Side-chain replacements in a minibinder against a ComF family protein

This site on a ComF family protein from a Candidatus Vogelbacteria bacterium poses a mixed chemical problem. Nonpolar side chains on its helices lie beside charged groups and a glycine-containing loop, so a binder has to cover greasy surface without leaving polar groups buried and unpaired.

Target sequence: MLPHESSPYGITTIFAYSDPVIRKAIWLLKYRGGTAVIKPLARAMHDRIIEELSDTNELLLNGEQKILLVPVPLSKERQKERGFNQAEVIAKAILGYDLGNSFELENSVLIKTRHTKSQVETRNKTDRLHNLKGAFTINNPEKIKDRIIILLDDVTTTGATIEECSRVLKRAKPRKIIKLALAH

Starting minibinder, 66 residues: MEVELLEALVKFLKKHGVDERLIRKVEEKVEEIKAMSPEEREERRAGIYIFLKRVLSKVLKQLAKQ

The binder meets the site mainly through helices 1 and 3. All structures and binding outcomes here are computational estimates, and none has been measured. Each trial modifies the current lead, initially the starting design, and is compared with it.

Trial 1 makes the replacement F12Y in helix 1, where binder Phe12 lies against target Gly33, Gly34 and Val37. Computed binding goes down sharply. No reliable pose emerges, perhaps because the added hydroxyl finds neither room nor a partner against the glycines.

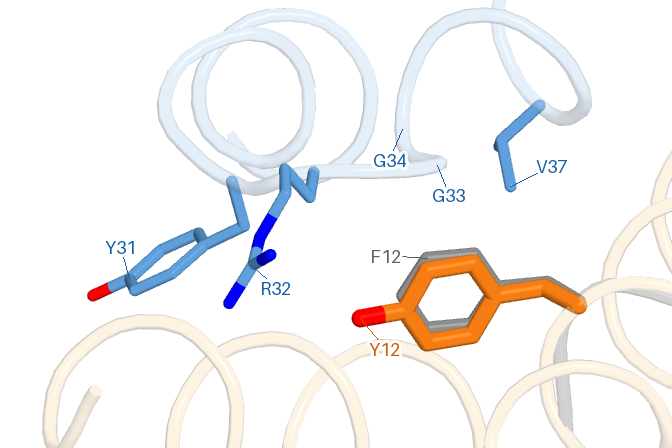
F12Y near target Gly33, Gly34 and Val37, with the old side chain gray, the new one orange and target residues blue. Dashes in these pictures mark polar contacts in a single prediction; the text follows the consensus of the predictions, so the two can differ.

Trial 2 combines R45L and Y49F in helix 3. Binder Arg45 only grazes target Met1, while binder Tyr49 hydrogen-bonds to target Asp19 and touches Val21. The pair is predicted to impair binding severely, leaving the binder's placement uncertain. Losing the tyrosine hydroxyl is a plausible cause, but neither replacement is isolated.

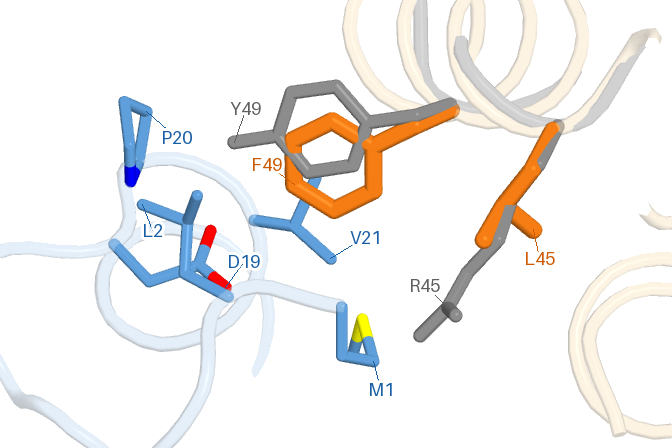
R45L and Y49F with target Met1, Asp19 and Val21.

Trial 3 changes the same binder tyrosine alone, with Y49T. The variant comes out far behind in the prediction and has no dependable pose. Threonine retains a hydroxyl but is probably too short to reach target Asp19 and cover Val21.

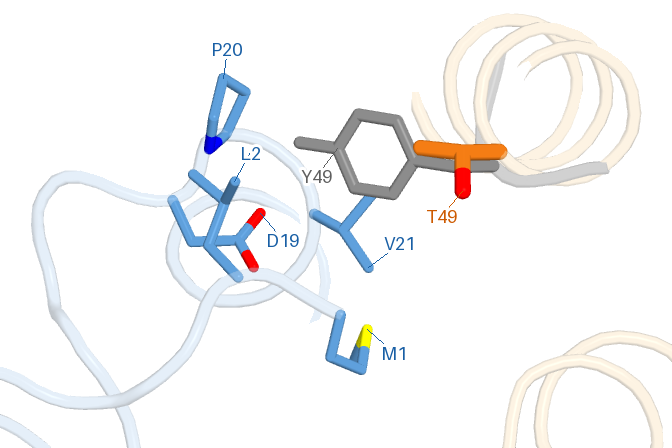
Y49T with target Asp19, Pro20 and Val21.

Trial 4 introduces L56F in helix 3, where binder Leu56 touches target Val21 and Lys24. It is predicted to improve binding and becomes the current lead. Phe56 keeps both contacts and also reaches target Ala25, Leu28 and Val37, suggesting that the ring fills nonpolar space that leucine leaves open. Elsewhere, binder Lys15 gains contact with target Arg32, and binder Leu9 loses target Val37.

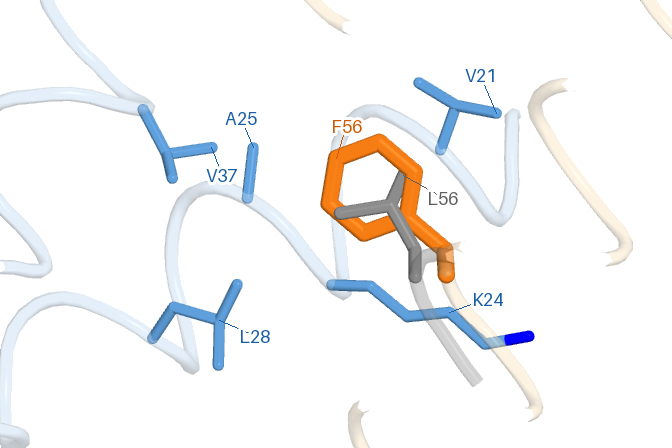
L56F with target Val21, Lys24, Ala25, Leu28 and Val37.

Trial 5 tests A8T in helix 1, where binder Ala8 now rests on target Val37. The variant is predicted to bind much worse. It docks differently, with Thr8 against target Pro20 and Val21, possibly because a branched side chain does not fit alanine's space.

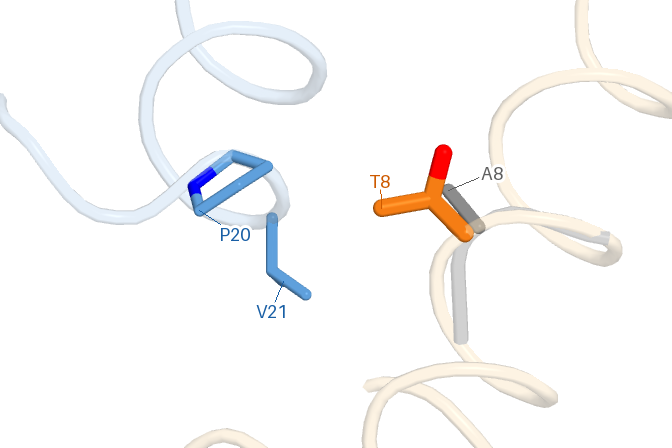
A8T with target Pro20 and Val21.

Trial 6 pairs Y49K with L63Y in helix 3. Binder Tyr49 bonds to target Asp19 and touches Met1 and Val21, while binder Leu63 meets target Tyr31. Computed binding falls steeply. In a different pose, Lys49 hydrogen-bonds to target Thr35 and touches Ala36, and Tyr63 meets target Phe15, Asp19 and Ile22. The lysine thus forms no salt bridge with Asp19, though either replacement could drive the rearrangement.

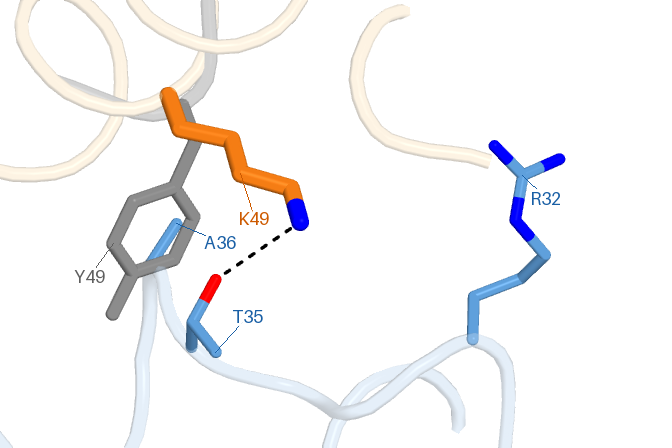
Y49K with target Arg32, Thr35 and Ala36.

Trial 7 uses Y49L to put an aliphatic side chain where the binder's tyrosine meets target Met1, Asp19 and Val21. This is predicted to weaken binding greatly, and no clear pose results. Hydrophobicity alone seems insufficient, since leucine supplies neither the ring nor the hydrogen bond.

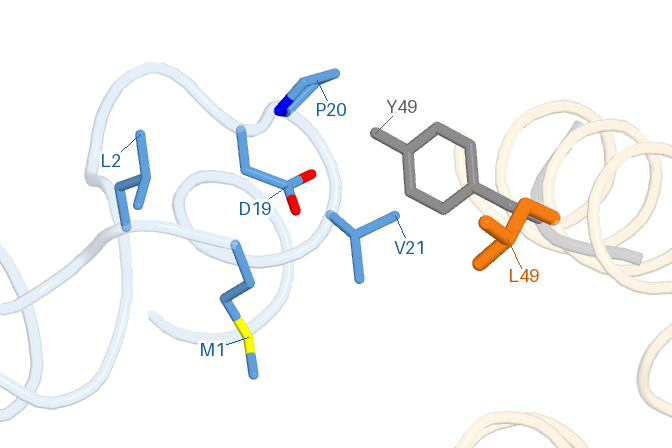
Y49L with target Met1, Asp19 and Val21.

Trial 8 combines F12L and Y49R. Binder Phe12 now spans target Leu28, Tyr31, Gly33, Gly34 and Val37, and binder Tyr49 still bonds to target Asp19. The design comes out far behind in the prediction, with its placement unresolved. Losing either aromatic ring could be responsible.

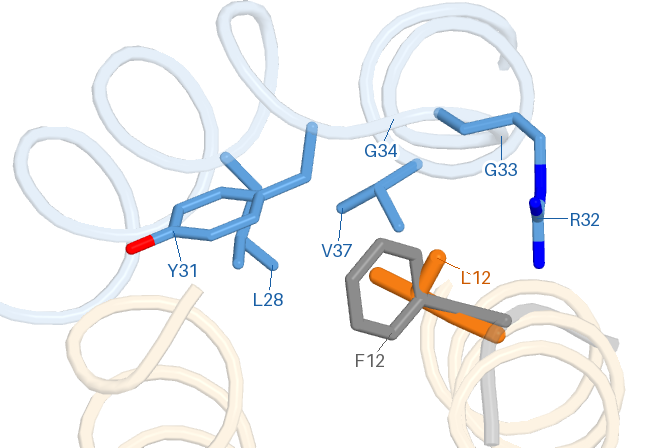
F12L with target Leu28, Tyr31, Gly33, Gly34 and Val37.

Trial 9 places E2P at the start of helix 1, where binder Glu2 hydrogen-bonds to the backbone of target Met1. Predicted binding is much worse, and the complex cannot be modelled reliably. Proline lacks both a carboxylate and a backbone NH, so it probably forfeits that bond.

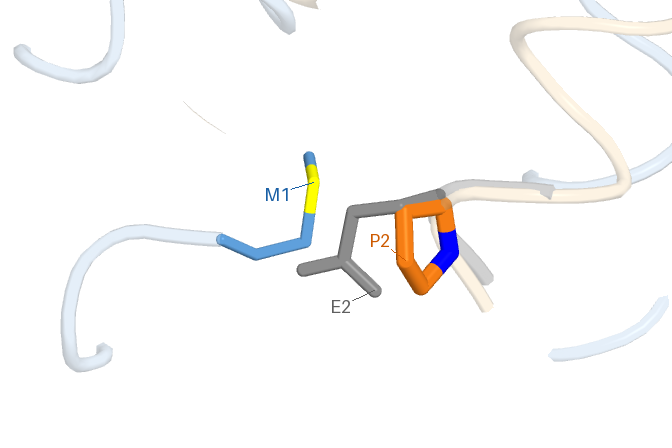
E2P with target Met1.

Trial 10 makes L63E, where binder Leu63 leans on target Tyr31. The replacement is predicted to impair binding severely and yields no trustworthy pose. A carboxylate is costly to strip of water and likely suits this aromatic surface poorly.

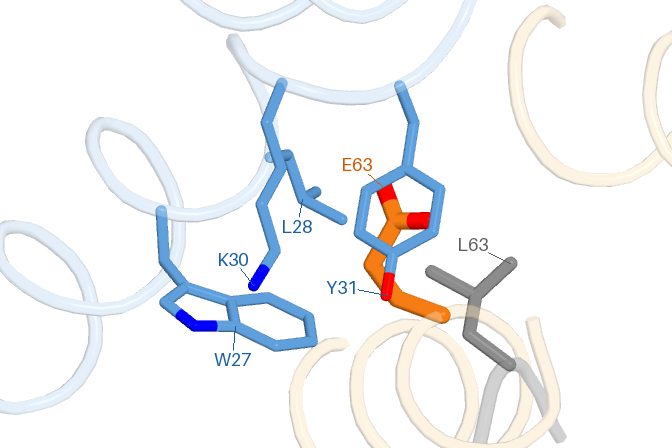
L63E with target Trp27, Leu28 and Tyr31.

Trial 11 tests L52F in helix 3, where binder Leu52 touches target Val21. Computed binding drops a long way, with no settled pose. The space beside Val21 may be too tight for a rigid ring at this position.

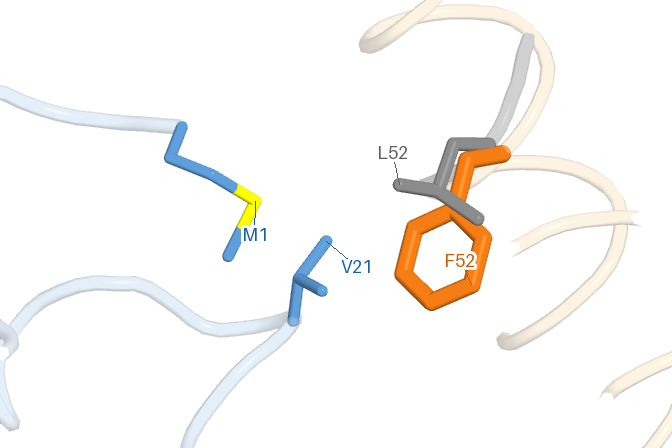
L52F with target Met1 and Val21.

Trial 12 introduces F56R, replacing the binder ring that contacts target Val21, Lys24, Ala25, Leu28 and Val37. The variant is predicted to bind far worse and cannot be placed with confidence. Arginine would presumably bury a charge among nonpolar groups, next to the like-charged Lys24.

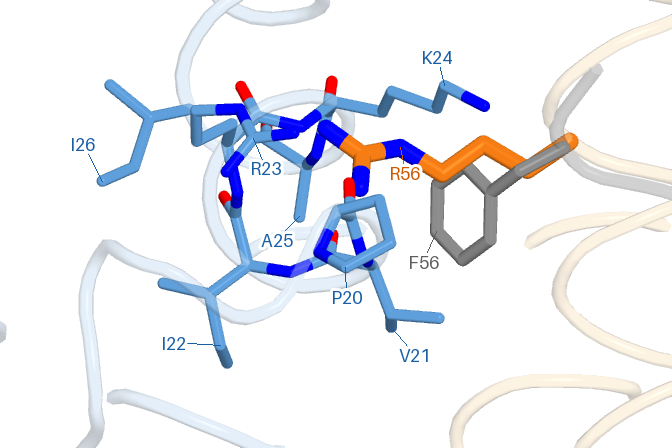
F56R with target Val21, Lys24 and Ala25.

Trial 13 combines K15Y in helix 1 with L60E in helix 3. Binder Lys15 touches target Arg32 and hydrogen-bonds to it through its own backbone, while binder Leu60 contacts target Lys24, Trp27 and Leu28. The pair is predicted to strengthen binding, and both join L56F in the current lead. Tyr15 lies along target Arg32 and Gly33 without the backbone bond, and Glu60 forms a salt bridge with target Lys24 while still touching Trp27. Binder Met1 also picks up target Phe15, and binder Leu63 target Trp27. Charge pairing and broader coverage of the loop may both help, but their contributions cannot be separated.

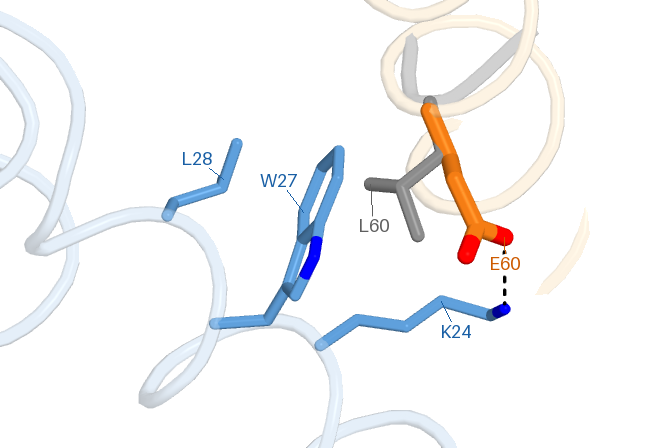
L60E with target Lys24, Trp27 and Leu28.

Trial 14 pairs F12I with F56D, at binder rings that share target Leu28 and Val37. Computed binding goes down heavily, and no credible pose remains. Aspartate would bring charge into a nonpolar patch, and isoleucine may cover the target's glycines less well than a flat ring, so either could be at fault.

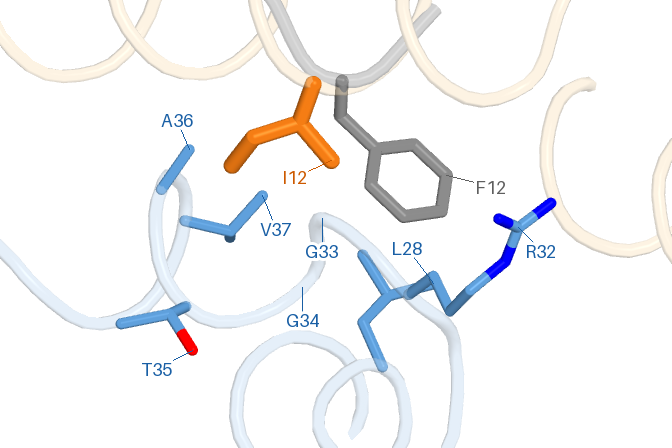
F12I with target Leu28, Gly33, Gly34 and Val37.

Trial 15 combines M1I and L52F. Binder Met1, just ahead of helix 1, touches target Met1, Phe15, Pro40 and Leu41, and binder Leu52 touches target Val21. The variant comes out far behind in the prediction. The pose shifts, leaving Ile1 without a stable contact, although Phe52 retains Val21. Binder Leu5 gains target Val21, Ala25 and Val37, while binder Phe12 loses Val37. Target Arg32 loses its contact with binder Tyr15 and its backbone hydrogen bond with binder His16. Isoleucine may lack methionine's flexible reach, but L52F alone is already strongly unfavorable in trial 11, so the cost of M1I is unclear.

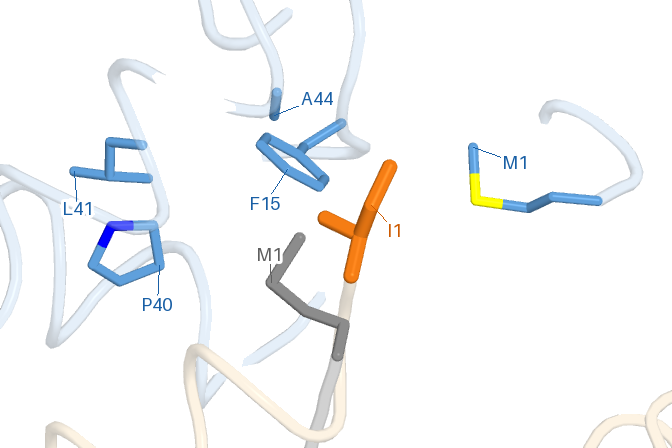
M1I with target Met1, Phe15, Pro40 and Leu41.

Trial 16 makes L63I, where binder Leu63 touches target Trp27 and Tyr31. Predicted binding is essentially unchanged, and the current lead keeps leucine. Ile63 holds Tyr31 but loses Trp27, suggesting that nonpolar contact with the tyrosine matters more.

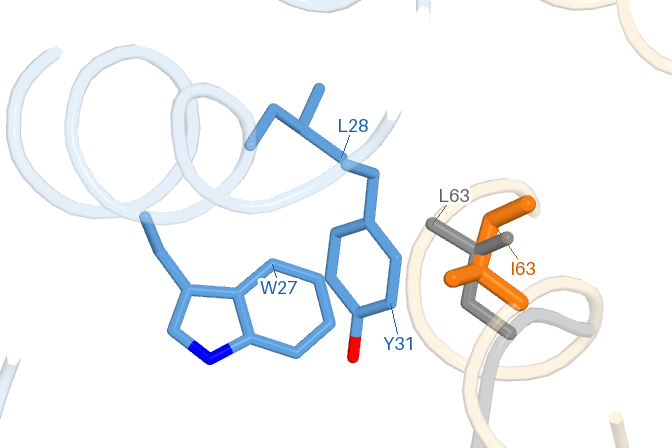
L63I with target Trp27, Leu28 and Tyr31.

The best design overall is that of trial 13, carrying K15Y, L56F and L60E. It is predicted to bind far better than the starting design, and its interface is modelled with confidence.

Final sequence: MEVELLEALVKFLKYHGVDERLIRKVEEKVEEIKAMSPEEREERRAGIYIFLKRVFSKVEKQLAKQ

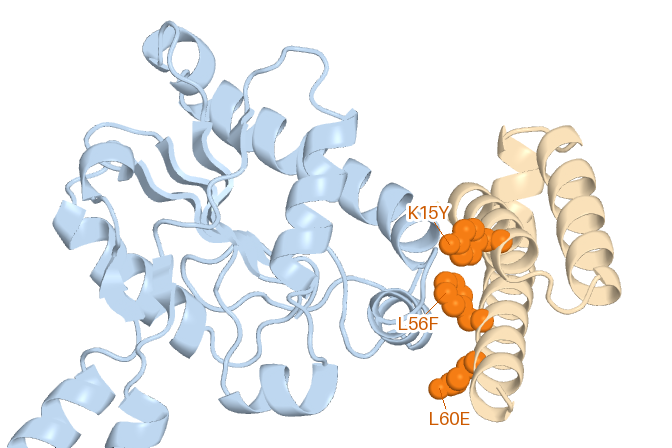
The final complex, with the target pale blue, the binder pale orange and side chains that differ from the start as orange spheres.

For this target, the predictions favor a binder built around aromatic side chains. Phe56 covers the target's nonpolar patch of Val21, Ala25, Leu28 and Val37, and is the only gain traced to a single replacement. Phe12 lies over target Gly33 and Gly34, and Tyr49 combines packing with a hydrogen bond to target Asp19. Around them, the predictions favor Tyr15 beside target Arg32 together with Glu60 opposite target Lys24. They also favor keeping the binder's small Ala8, aliphatic Leu52, hydrogen-bonding Glu2 and, less certainly, Met1, with leucine or isoleucine at position 63. They disfavor charge at binder positions 56 and 63, tyrosine at 12, threonine at 8, phenylalanine at 52, proline at 2, and every tested variant that gives up Tyr49.